Minibinder variants against a DUF1488 family protein

The target is a DUF1488 family protein from Paraburkholderia.

Target sequence: MSQPTAHLTEPILSADSSVWFSAYRFGWGYCAYSLPCEVVCEKLGATDESPKQLMLAFALNKSRLARVIEHRYPLLVNERITLAATDL

Starting binder sequence: SDKEILEAFREFLGKQIKILKKYAGSNEKAYDILKFVKNIYERLKKGHYGFLTVHEAREMKKVLEKNVKKVQ

Here is the predicted structure of the unmutated complex.
């Protein structure tokens, strides 16, 4: 049976300019993520580390991020998971 | 404080669990929501606050209110 793509929360920027978001879907689970600004630039197309560019890059890549994350089982951790460039 | 806000969210989840238990035996979506809410609730009950920001809790509360209403 096909399953819907996990929902990504609205992102926020952390103090170190990482993009924080979570993914969840009823029946799948909940997992919190951090995208380092370097990864957003390298893999998601942000042209610099400005808030505008980081948030734009996230917004343009929401579907890709949801699919990448959904192919990985949620880790049973109680902390935010940092995504590396190799995870994308 | 952020901890106080997340503790209030934990209490909100407890109320949703009570509601969802009434429907989870006959409604698959209610069962899925119940399992999800219990997982978050148990993490918060154990004092694990590092996986959830206040912003995410507020967003999730709105989504849960909408979806729990739909299964009633």
């Amino acid at each position: 049976m096909s399953q819907p793509t996990a929902h990504l929360t609205e992102p926020i920027l952390s103090a170190d300019s990482s993009v924080w978001f979570s993914a969840y879907r009823f029946g799948w689970g909940y997992c919190a993520y951090s995208l380092p600004c370097e990864v957003v630039c390298e893999k998601l197309g942000a042209t610099d580390e400005s808030p505008k560019q980081l948030m734009l890059a996230f917004a343009l890549n929401k579907s890709r991020l949801a699919r990448v994350i959904e192919h990985r089982y949620p880790l049973l951790v109680n902390e935010r998971i940092t995504l590396a460039a190799t995870d994308l | 404080s952020d901890k106080e806000i997340l503790e209030a969210f934990r209490e909100f989840l407890g109320k949703q669990i009570k509601i969802l238990k009434k429907y989870a035996g006959s409604n698959e979506k209610a069962y899925d929501i119940l399992k999800f809410v219990k997982n978050i609730y148990e993490r918060l009950k154990k004092g694990h606050y590092g996986f959830l920001t206040v912003h995410e809790a507020r967003e999730m509360k709105k989504v849960l209110e909408k979806n729990v209403k739909k299964v009633q």

All structures and effects on binding described here are computed from a model's assessment of the interface, and none is measured.

What does Asp32Tyr do in the binder's second helix? It is expected to leave binding about the same, so the starting design remains the incumbent, the best so far. Aspartate rests against target Phe26 and Gly27, whereas the larger tyrosine only grazes them.

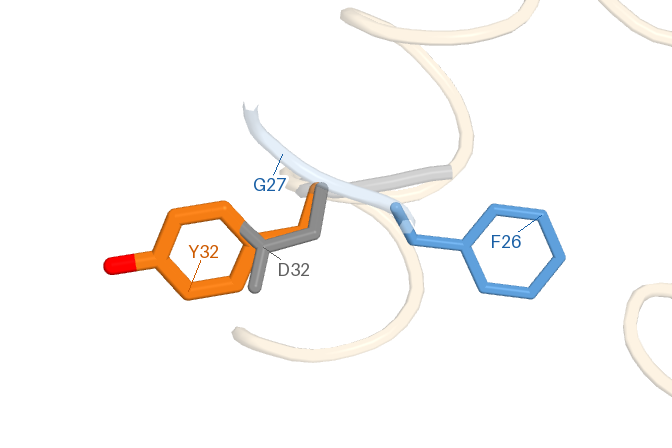
Asp32Tyr beside target Phe26 and Gly27, with the old side chain gray, the new one orange and target residues blue. Only one of the repeated predictions is pictured each time, with dashes for its possible hydrogen bonds; only those that persist from model to model count as bonds in the text.

Does Gly50Gln, in the binder's loop, matter? Predicted binding hardly moves. Glycine skims target Asn78, Glu79 and Arg80, and glutamine merely brushes Asn78 and Arg80, although binder Thr53 gains contact with target Ile12.

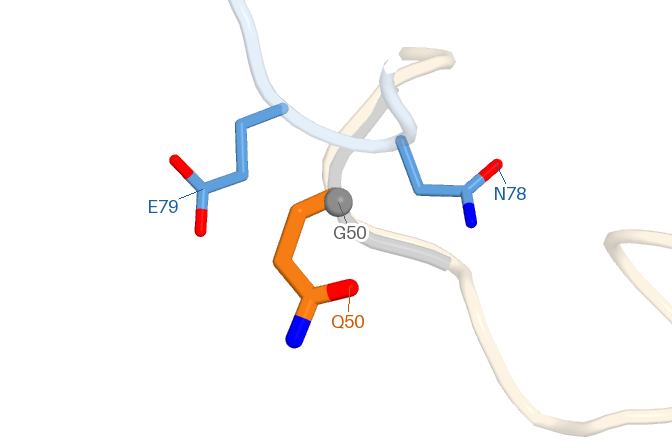
Gly50Gln near target Asn78 and Glu79.

How do Asp32Glu and Glu42Ile fare together? This design is expected to match the incumbent. Glu32 keeps the packing against target Phe26 and Gly27 and adds a backbone hydrogen bond with Gly27. Neither residue at binder position 42, further along the helix, steadily touches the target.

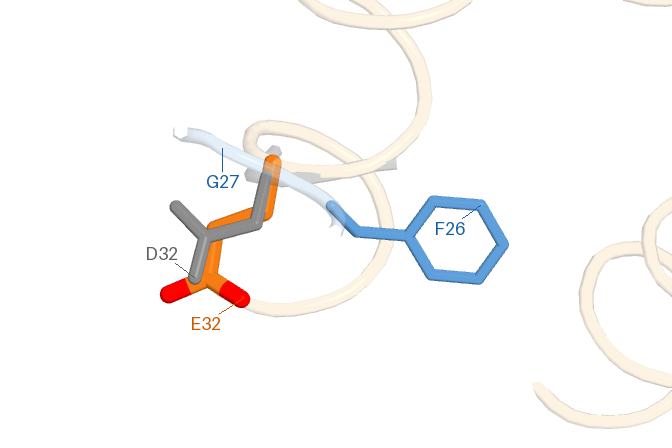
Asp32Glu beside target Phe26 and Gly27.

What about Glu56Lys, in the third helix? A far weaker binder is expected. Glutamate hydrogen-bonds to target Ser22 and Tyr30 and forms a salt bridge with Arg80, while the variant cannot be placed reliably. A positive charge near that arginine probably disrupts this polar patch.

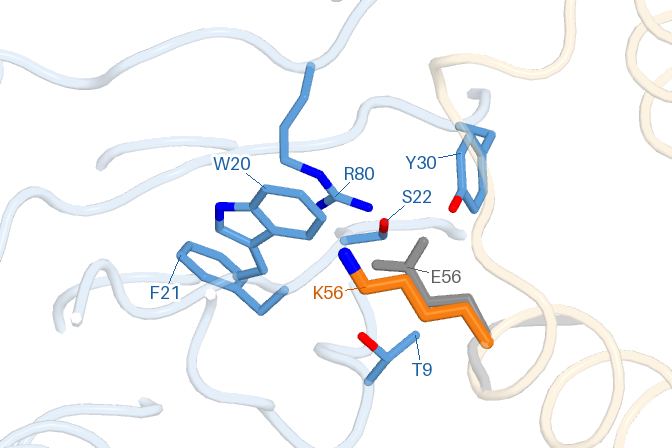
Glu56Lys laid onto the earlier pose, near target Ser22, Tyr30 and Arg80.

What if Asp32Leu is paired with Glu56Asp? Expected binding is essentially unchanged. Leu32 still lies against target Phe26 and Gly27, adding a backbone hydrogen bond to the latter. The shorter Asp56 loses the salt bridge but hydrogen-bonds to target Thr9, Ser22 and Tyr30, suggesting that an acid can serve here without reaching Arg80.

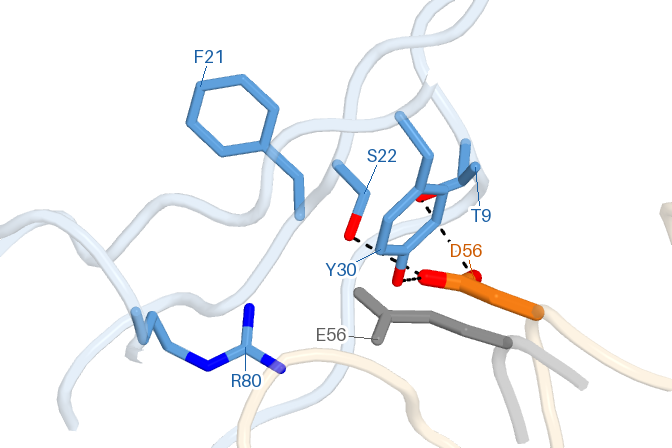
Glu56Asp among target Thr9, Ser22, Tyr30 and Arg80.

How does Leu52Val with Glu56Lys compare? It is expected to be a much weaker binder. The original loop leucine leans on target Tyr30, but the variant has no dependable placement. Since Glu56Lys alone has a similar effect, valine's contribution is unclear.

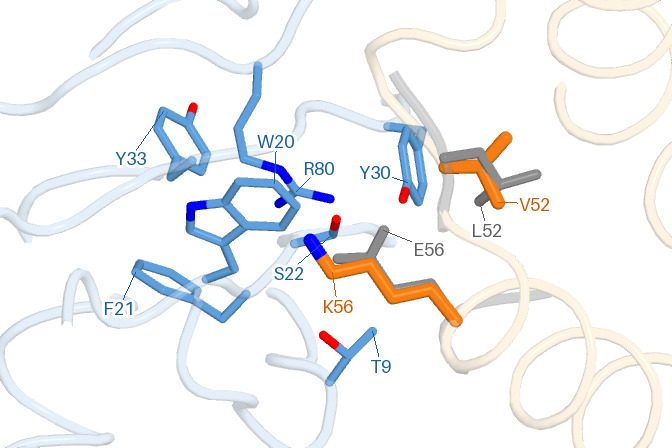
Glu56Lys and Leu52Val laid onto the earlier pose, near target Ser22, Tyr30 and Arg80.

What follows from Ile33Gly and Phe36Arg, both in the second helix? The prediction is a far weaker binder. Ile33 normally touches target Phe26, and binder Phe36 nestles among target Tyr24, Phe26, Gly29 and Tyr30. The variant's position is uncertain. Lost nonpolar packing, a buried charge or a helix loosened by glycine could each contribute.

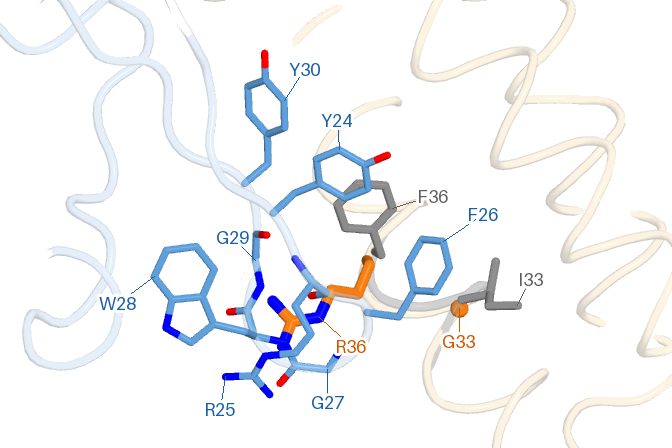
Phe36Arg and Ile33Gly laid onto the earlier pose, near target Tyr24, Phe26 and Tyr30.

Does Gly50Asp make a difference? Little change in binding is expected. Like glycine, aspartate makes only glancing contact with target Asn78 and Arg80, and no salt bridge forms.

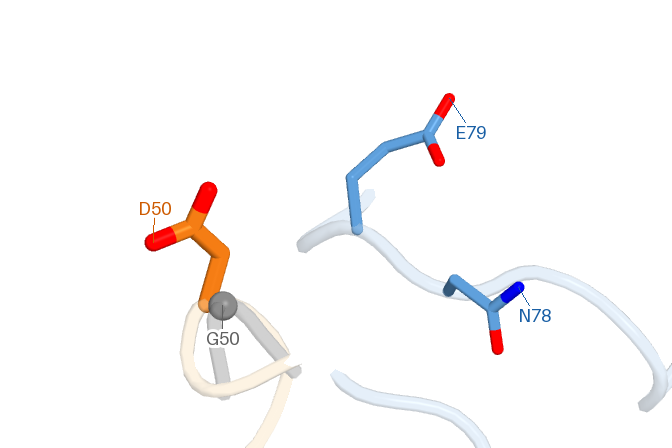
Gly50Asp near target Asn78 and Glu79.

What happens when Glu42Ile joins the loop mutation Phe51Trp? The design is expected to be a far stronger binder, and both mutations carry forward. Trp51 retains phenylalanine's packing with target Tyr30 and Asn78, reaches Glu79, and trades backbone hydrogen bonds with Tyr30 and Asn78 for one with Arg80. Binder Met60 gains contact with target Tyr24, while binder Glu56 and Glu59 lose some hydrogen bonding. Ile42 makes no steady contact, so the larger ring may be responsible, but neither mutation is tested alone.

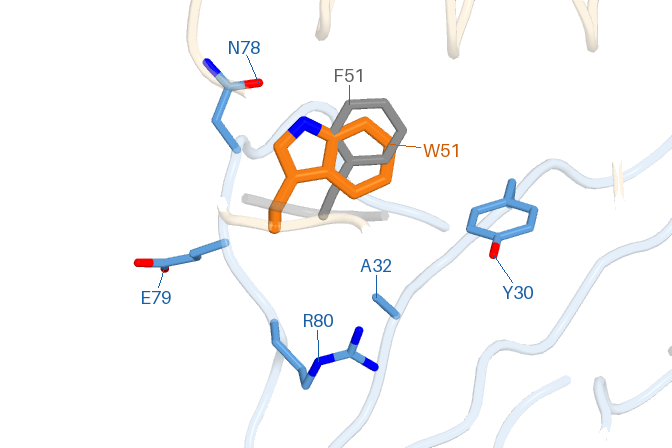
Phe51Trp among target Tyr30, Asn78, Glu79 and Arg80.

How does Asp32Leu alone affect this new incumbent? A comparable binder is expected. Aspartate and leucine both rest on target Phe26, and the extra hydrophobicity apparently adds little.

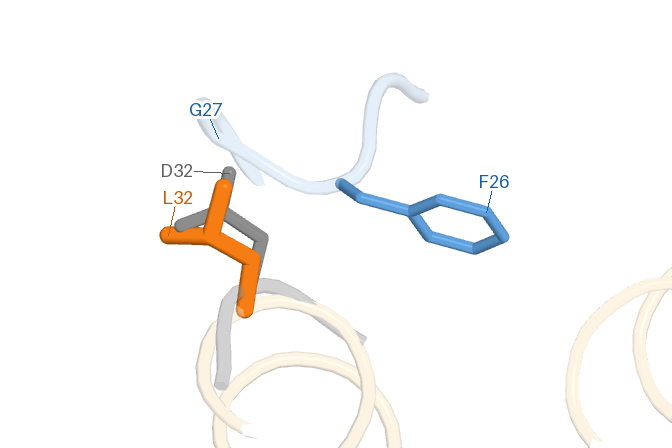
Asp32Leu beside target Phe26 and Gly27.

What does Phe36Leu do? It is expected to give a stronger binder, which becomes the incumbent. Leucine gives up contact with target Arg25 but keeps Tyr24, Phe26, Gly29 and Tyr30. Binder Asp32 and Lys35 gain hydrogen bonds to the backbone of target Gly27, perhaps because a smaller nonpolar side chain lets the helix settle more snugly.

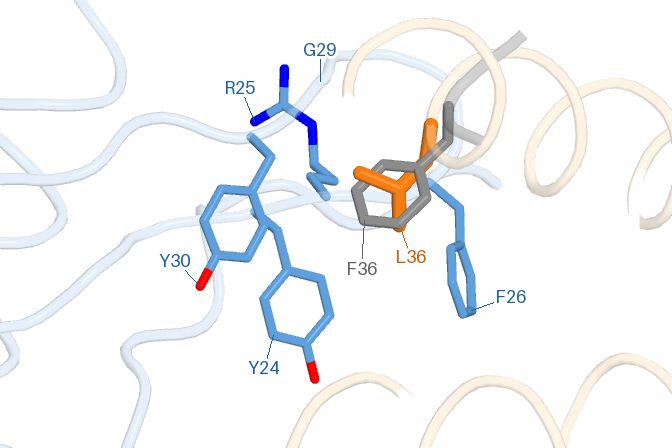
Phe36Leu among target Tyr24, Arg25, Phe26, Gly29 and Tyr30.

And Asp32Arg together with Met60Trp? Binding is expected to be much weaker. Arg32 stays against target Phe26 and Gly27 but loses the backbone hydrogen bond. In the third helix, Trp60 meets target Tyr24 and Tyr30 as methionine does, yet binder Leu36 parts from Tyr24, and binder Lys35 from Gly27. Tryptophan may crowd the site, though arginine's share cannot be separated.

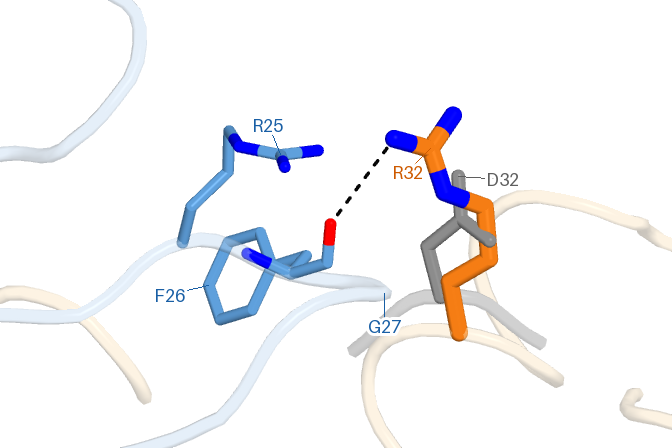
Asp32Arg near target Arg25, Phe26 and Gly27.

What comes of Leu36Met with Asn39Met? The design is expected to bind about as well as the incumbent, which stays. Met36 keeps leucine's contacts except target Tyr30. One helical turn along, Met39 exchanges asparagine's hydrogen bond to that tyrosine's backbone for packing against target Pro74 and Leu76. The gains and losses may cancel.

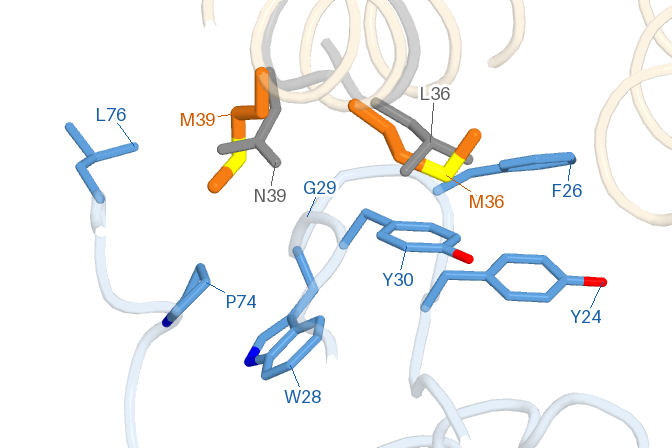
Leu36Met and Asn39Met near target Tyr24, Phe26, Tyr30, Pro74 and Leu76.

How does Leu36Lys fare? A far weaker binder is expected. Leucine sits among target Tyr24, Phe26 and Tyr30, whereas lysine yields no trustworthy arrangement of the complex. Burying a charge among these rings is probably costly.

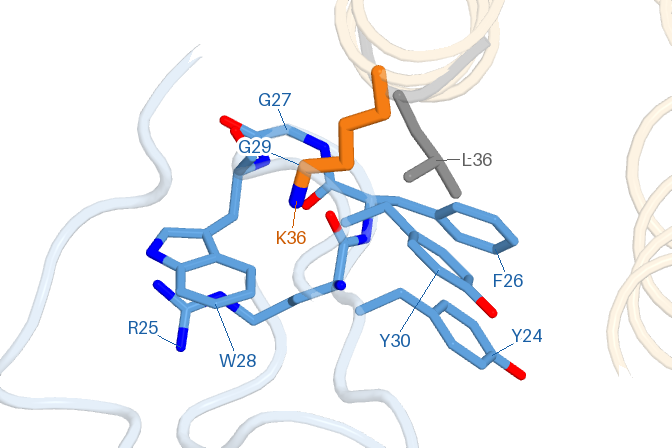
Leu36Lys laid onto the earlier pose, near target Tyr24, Phe26 and Tyr30.

What if Trp51Phe is combined with Leu64Phe? This design is expected to be a stronger binder and takes over as incumbent. The restored Phe51 keeps contact with target Tyr30, Asn78 and Glu79, its backbone bonding to Asn78 in place of Arg80. In the third helix, Phe64 brushes target Phe26 where leucine has no steady contact, and binder Glu56 regains its hydrogen bond to target Tyr30. These small shifts do not reveal which mutation helps.

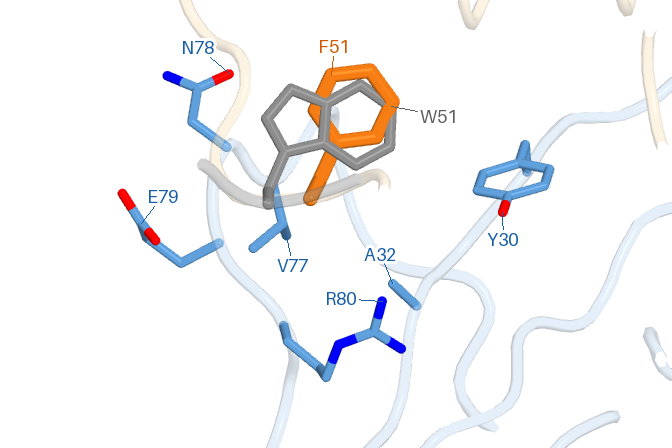
Trp51Phe among target Tyr30, Asn78, Glu79 and Arg80.

What do Ile42Lys and Leu52Val do together? They are expected to make a much weaker binder. In the incumbent, Ile42 lies against target Leu76, a contact that lysine loses, and the shorter Val52 scarcely reaches target Tyr30, where leucine packs. Either loss of nonpolar contact could explain the drop.

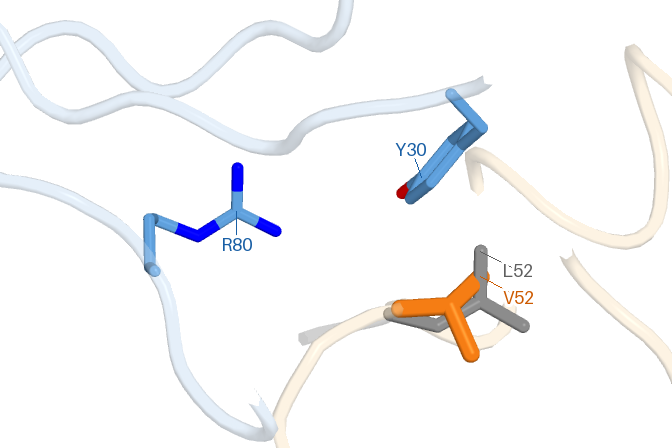
Leu52Val near target Tyr30 and Arg80.

Which design is best overall? It carries Phe36Leu, Glu42Ile and Leu64Phe, with position 51 back at phenylalanine, and is expected to be a far stronger binder than the start, with a confidently modelled interface.

Final binder sequence: SDKEILEAFREFLGKQIKILKKYAGSNEKAYDILKLVKNIYIRLKKGHYGFLTVHEAREMKKVFEKNVKKVQ

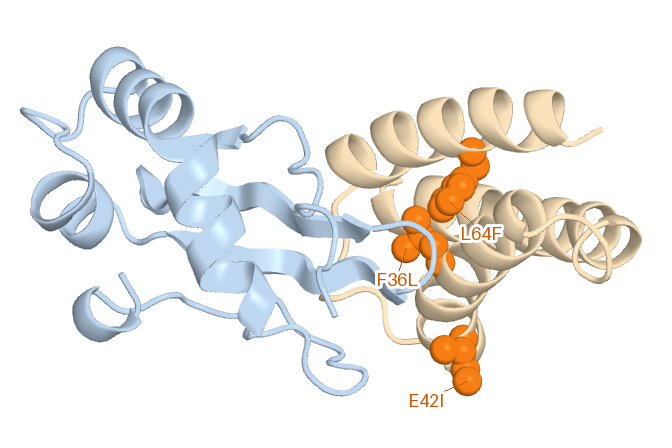
The final complex, with the target pale blue, the binder pale orange and side chains that differ from the start as orange spheres.

What does this target want from a binder? The predictions favor nonpolar cover for its Tyr24, Phe26 and Tyr30, supplied by binder Ile33, Leu36, Ile40, Leu52, Met60 and Val63. At binder position 36 they prefer leucine to phenylalanine, and methionine appears tolerated. They also favor an acid at 56, facing target Ser22 and Arg80. The leading designs hold an aromatic ring at 51 against target Tyr30 and Asn78, while support for binder Ile42 and Phe64 comes only from paired mutations. Binder positions 32 and 50 accept several side chains with little predicted effect.

Above all, the predictions argue against lysine at binder position 36 or 56. They also disfavor Ile33Gly with Phe36Arg, Asp32Arg with Met60Trp, and Ile42Lys with Leu52Val, which suggests avoiding added charge, lost packing or excess bulk around the target's aromatic patch.